# Recognition of ribosomal protein uS10 by a minibinder

The target was uS10, a protein of the small ribosomal subunit, from an unclassified Mycoplasma. Its binding site combined charged strand residues with a largely nonpolar loop.

Target sequence: MQKLRIRLKAYDSKVLDESIKKIVEVLQGLEADIRGPIPLPTKIEKYTILRSVHKHKDSREQFERRTHVRLMDIYNPNNNIINKLKSLSLPSSVNIEIKF

Starting binder, 80 residues: ESEYTLVPIDSPDYDYALKDKDGNIVLYIRIDDDGDPQLYKNEGYEVPDGMPSIFKDPNSIYDNEENLAVQYEIWELIYQ

This is the structural model for those sequences.
Amino acid sequence: MQKLRIRLKAYDSKVLDESIKKIVEVLQGLEADIRGPIPLPTKIEKYTILRSVHKHKDSREQFERRTHVRLMDIYNPNNNIINKLKSLSLPSSVNIEIKF
Amino acid sequence: ESEYTLVPIDSPDYDYALKDKDGNIVLYIRIDDDGDPQLYKNEGYEVPDGMPSIFKDPNSIYDNEENLAVQYEIWELIYQ
């Protein structure tokens, strides 16, 4: 395997950016060959919820959920890099996907 | 080296246009308040067959190498 791809997702861009910064610092300390991190377009999901306690159509509420995404690639990862990534401690609000 | 050129534009809706090597605008880009690129297709441009699907549907999930390569190029052109 010549490339490892990391995708990070969160609803809070500040928490996401702090997490990606920690990952980059760890990987740079291991002298990993990385590309990125780059932001991908924010996924915006819109929801309308009807509330039965209201008697008018104005009882509709619209919500927006934004999922922020960061992507990075690691070239020619050794076992030390792979093991470190698997052992990372990230906030529970941050979703990490690793693709070999 | 890049197949694309990023051009700043004076628009209330967009910050950049991404042009192919022939000068066609293939995407519009807006940088949101979080610093994320938001991509918009050029509705007036008929995307040729064989082009990455990001140019037809920039809001799709970008799971394949063609579309992710475009994403890397956009970001690197913005900050390179």

The binder met this site mainly through its fourth strand, a loop and a helix. All structures were modelled, and every effect on binding was a computed judgment of the interface, not a measurement. Each step mutated the best design so far and was compared with it.

## The polar rim

The first step combined Asp63Gln in the binder's loop with Gln71Thr in its helix, and the predicted interface was less stable. Neutral Gln63 lost the salt bridge to target Arg7, while the shorter Thr71 touched target Leu40 but no longer Pro41. Either loss could have mattered.

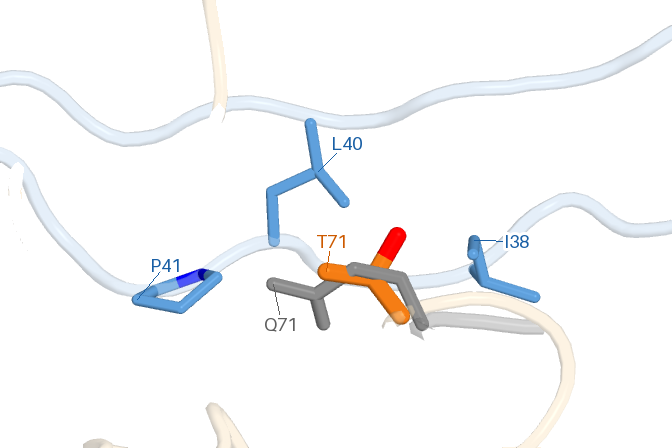
Gln71Thr beside target Ile38, Leu40 and Pro41, with the old side chain gray, the new one orange and target residues blue. The close-ups each come from a single predicted structure, whose polar contacts are dashed; the description keeps to bonds found in a majority of the models.

In the variant with Gly35Lys on the strand and Glu65His on the helix, modelled binding was weaker. Neither new side chain held a lasting contact. Gly35 had only grazed the target, but Glu65 had formed salt bridges with target Lys3 and Arg5, which histidine could not replace.

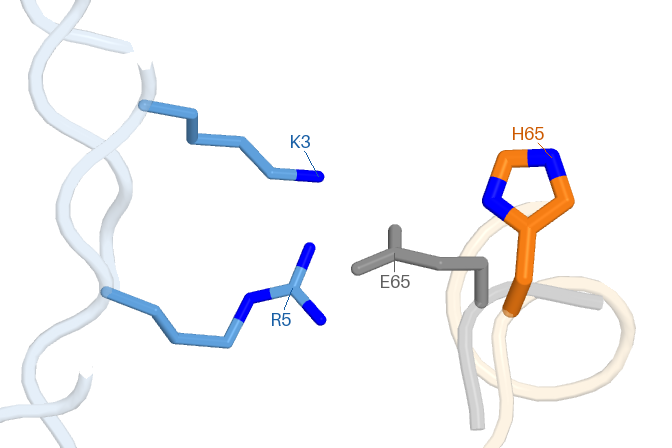
Glu65His with target Lys3 and Arg5.

## The helix face and the neighbouring strand

According to the model, Tyr72Ala likely diminished binding greatly. This helix tyrosine had rested against target Arg35, Ile38, Leu71 and Asp73, also hydrogen bonding to Asp73. With only a methyl group left, the binder could not be placed reliably, suggesting that the ring anchored it.

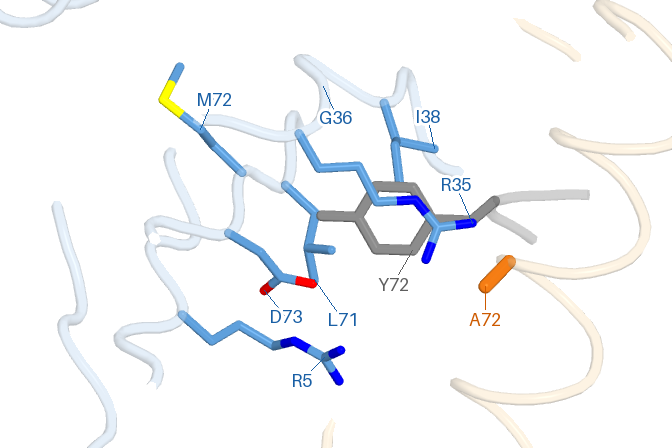
Tyr72Ala among target Arg35, Ile38, Leu71 and Asp73.

After Pro37Lys, the predicted interface was about as stable as before. Lysine kept the strand's contact with target Pro39 and added backbone hydrogen bonding to Thr42. However, its charge approached target Arg70, and binder Asp36 lost its hydrogen bond to target His68. Gains and costs may have cancelled, and proline was retained.

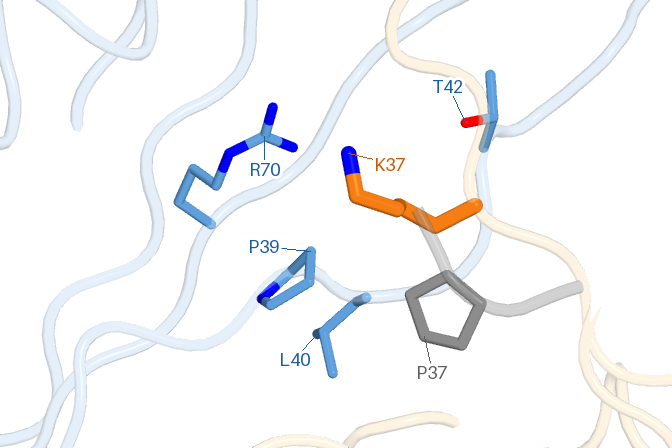
Pro37Lys near target Pro39, Thr42 and Arg70.

With Gln71Ala and Tyr72Arg together, computed binding was far weaker, and no dependable arrangement emerged. The mutations removed both the glutamine lying against target Leu40 and Pro41 and the aromatic ring beside it.

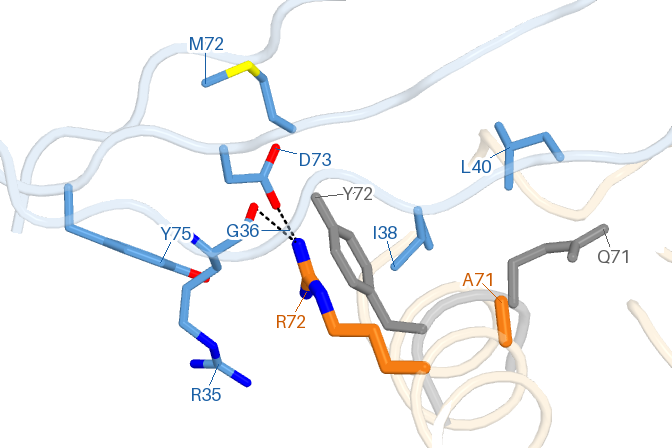
Tyr72Arg and Gln71Ala with target Arg35, Ile38, Leu40 and Asp73.

Pairing Pro37Leu with Tyr72Arg likely reduced binding sharply, again leaving the modelled position uncertain. The shared arginine was the natural suspect, being a flexible cation in a partly nonpolar site bordered by target Arg35, but it was never tested alone.

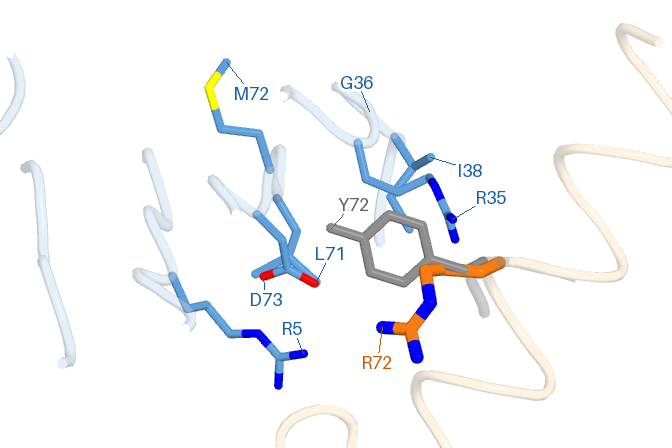
Tyr72Arg amid target Arg5, Arg35, Ile38 and Asp73.

Tyr72Asp with Trp75Tyr gave a much less stable predicted interface, with no trustworthy placement. Aspartate offered a short, charged group where the ring had been. The other mutation shrank the helix side chain that had covered target Ile38 and Pro39.

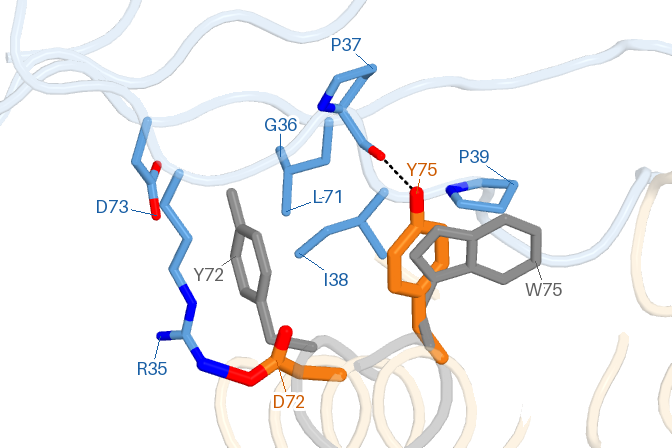
Tyr72Asp and Trp75Tyr with target Arg35, Ile38, Pro39 and Asp73.

The Asp36Ser and Tyr72Phe variant was expected to bind about as strongly as the best design so far, and was not adopted. Phenylalanine preserved the ring's packing without its hydrogen bonds, suggesting that shape mattered more than the hydroxyl. Serine gave up the strand's hydrogen bonds to target Thr42 and His68 and its salt bridge to Arg70, although binder Asp34 picked up a bond to His68.

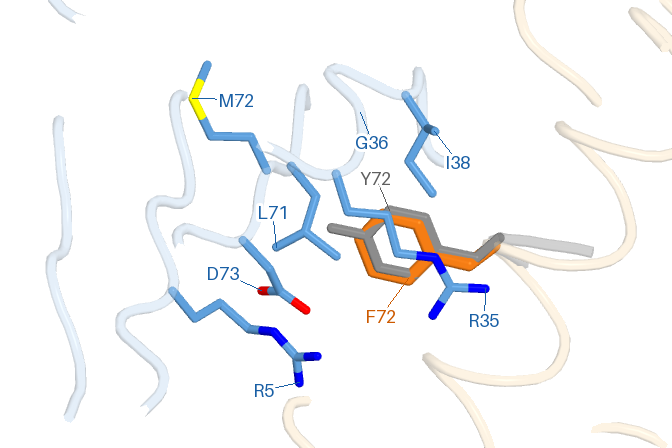
Tyr72Phe against target Arg35, Ile38, Leu71 and Asp73.

The model indicated that Gln71Met likely enhanced binding. Like glutamine, methionine lay against target Leu40 and Pro41, and binder Ile61 now touched Pro41 too. Exchanging an amide for a nonpolar chain of similar length probably suited this hydrophobic patch. The mutation was carried forward.

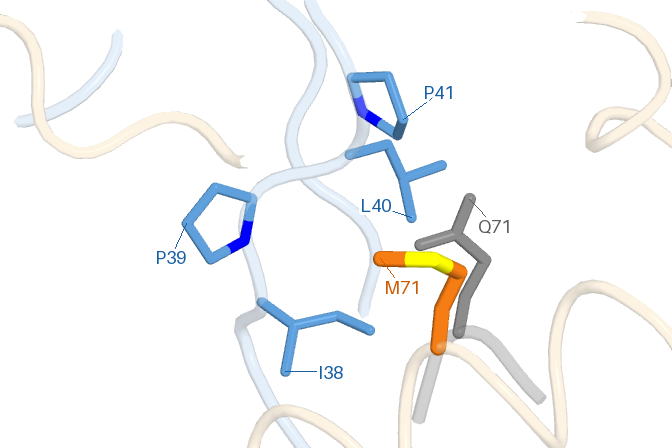
Gln71Met beside target Leu40 and Pro41.

## Along the helix

After Leu68Gln and Glu76Phe, the computed interface was less stable. Gln68 hydrogen bonded to target Arg5 and still touched Leu71, but lost leucine's contact with Leu40. Phe76 forfeited the salt bridge to target Arg35 and found no regular partner.

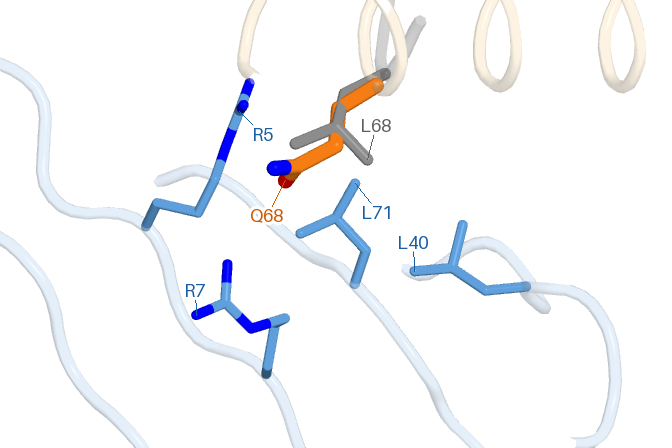
Leu68Gln with target Arg5, Leu40 and Leu71.

In the Glu76Gly variant, predicted binding was weaker. This mutation removed the salt bridge to target Arg35 on its own, supporting a role for that charge pair, although glycine may also have loosened the helix.

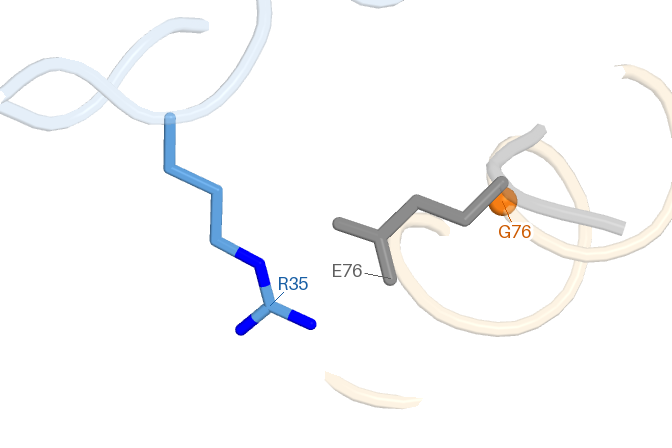
Glu76Gly near target Arg35.

Leu68Ile with Tyr72Met likely diminished binding in the model. Isoleucine no longer reached target Leu40. Methionine kept contact with target Arg35 and Ile38 but lost Leu71, Asp73 and the tyrosine's hydrogen bonds. Hydrophobicity without the original shapes was apparently insufficient.

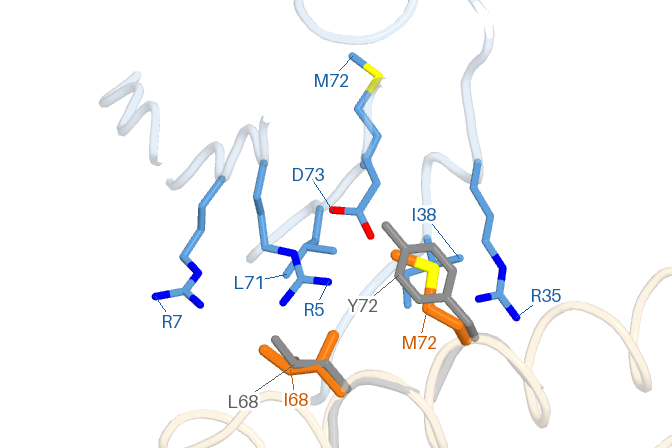
Tyr72Met and Leu68Ile with target Arg5, Arg35, Ile38 and Leu71.

Following Met71Gln and Trp75Tyr, the predicted interface was less stable. The restored glutamine touched target Leu40 but not Pro41. Tyr75 still covered target Ile38 and Pro39, without tryptophan's hydrogen bond to the Pro39 backbone. Undoing the earlier methionine gain could itself have explained the decline.

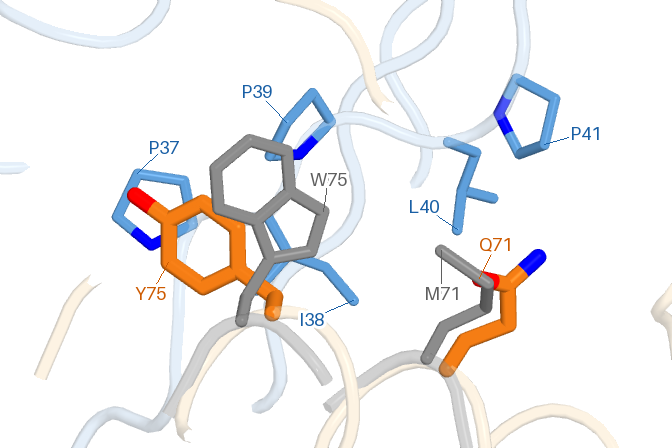
Met71Gln and Trp75Tyr along the target loop from Pro37 to Pro41.

With Tyr72Glu, modelled binding was far weaker. Glutamate formed salt bridges with target Arg5 and Arg35, but sat near the like charge of Asp73 and abandoned Ile38 and Leu71. Binder Glu65, Leu68 and Trp75 also lost contacts. New charge pairs seemingly could not compensate for the ring.

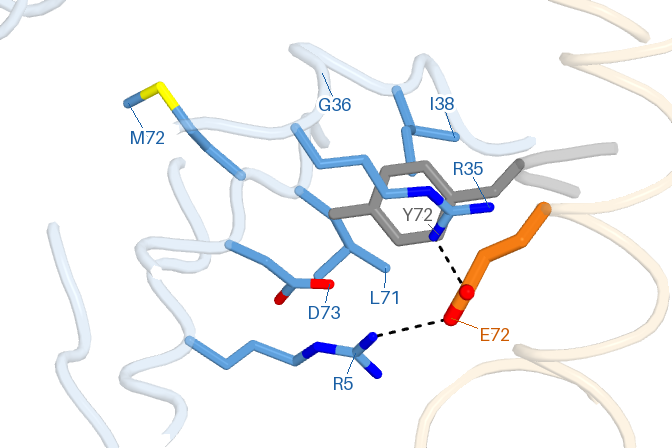
Tyr72Glu among target Arg5, Arg35 and Asp73.

## Around the target's proline-rich loop

Asp32Met, in the binder's third strand, together with Trp75Phe likely enhanced binding, by the model's account, and both were carried forward. Asp32 had only brushed target Thr42, and methionine made no persistent contact. Phe75 kept the packing against target Ile38 and Pro39 without the hydrogen bond. Binder Tyr72 gained contact with target Gly36 and Met72, while some contacts elsewhere vanished. These shifts did not clearly explain the gain or assign it to either mutation.

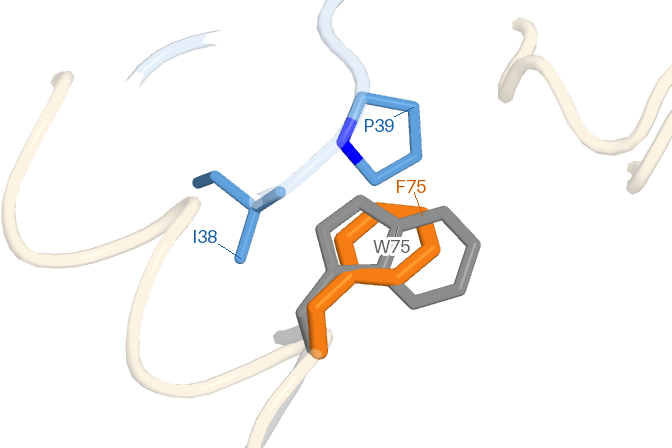
Trp75Phe against target Ile38 and Pro39.

After Asp36Ile, the predicted interface was much less stable. Isoleucine traded polar bonds to target Thr42, His68 and Arg70 for contact with Pro39 and Pro41, and neighbouring binder Pro37 lost its hold on the loop. Since serine had been tolerated alongside Tyr72Phe, disruption by a branched, nonpolar group probably mattered beyond the lost charge.

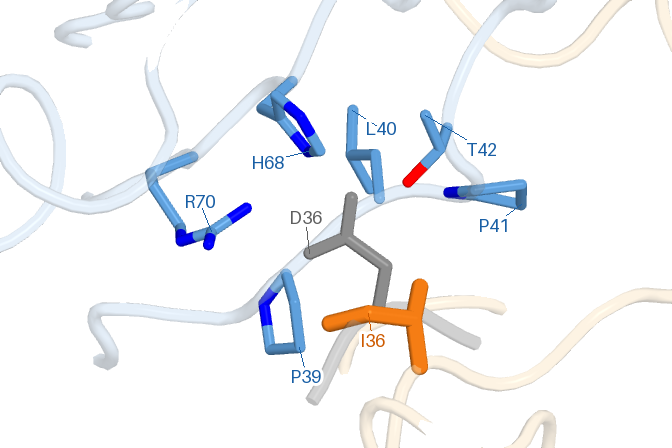
Asp36Ile with target Pro39, Pro41, Thr42, His68 and Arg70.

In the Ile61Asp and Glu76Asp variant, computed binding was weaker. The loop aspartate lost isoleucine's contact with target Pro41, and the shortened Asp76 scarcely reached target Arg35. Keeping the negative charge had not preserved that salt bridge.

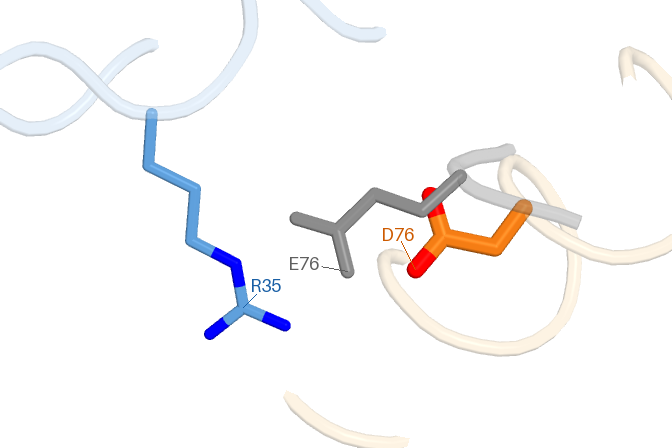
Glu76Asp beside target Arg35.

## The assembled interface

The best design overall carried Asp32Met, Gln71Met and Trp75Phe. It was predicted to bind far better than the starting design, with a confidently modelled interface.

Final binder: ESEYTLVPIDSPDYDYALKDKDGNIVLYIRIMDDGDPQLYKNEGYEVPDGMPSIFKDPNSIYDNEENLAVMYEIFELIYQ

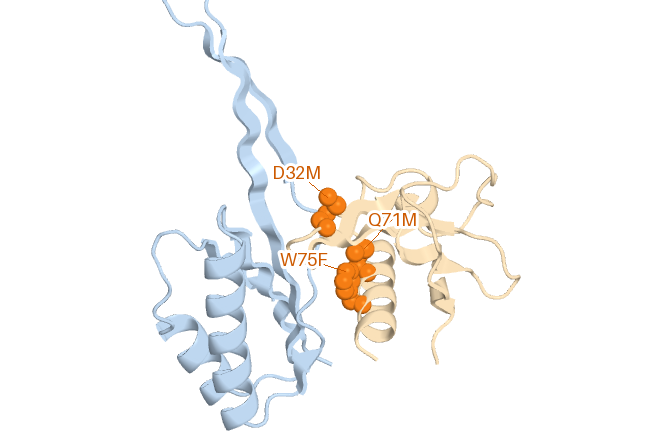
The final complex, with the target pale blue, the binder pale orange and side chains that differ from the start as orange spheres.

## What the target asked of a binder

Above all, the predictions favored an aromatic ring at binder position 72, against target Arg35, Ile38, Leu71 and Asp73. Tyrosine served, as did phenylalanine in a paired change, whereas every variant with a small or charged residue there fared far worse.

Around that anchor they favored nonpolar cover for the target's loop: methionine at binder position 71 against Leu40, phenylalanine at 75 over Ile38 and Pro39, and leucine at 68 and isoleucine at 61 reaching Leu40 and Pro41, respectively. Only the methionine's benefit was isolated. Met32 accompanied Phe75 without an evident interface role.

At the rim they favored acids able to reach the target's basic residues: Glu76 for Arg35 and, on evidence from paired mutations, Asp63 for Arg7 and Glu65 for Lys3 and Arg5. Binder position 36, facing target Thr42, His68 and Arg70, suited a small polar side chain such as aspartate. The changes to avoid were a branched hydrophobe there, removal or shortening of the rim acids, and any trade of the central ring for charge.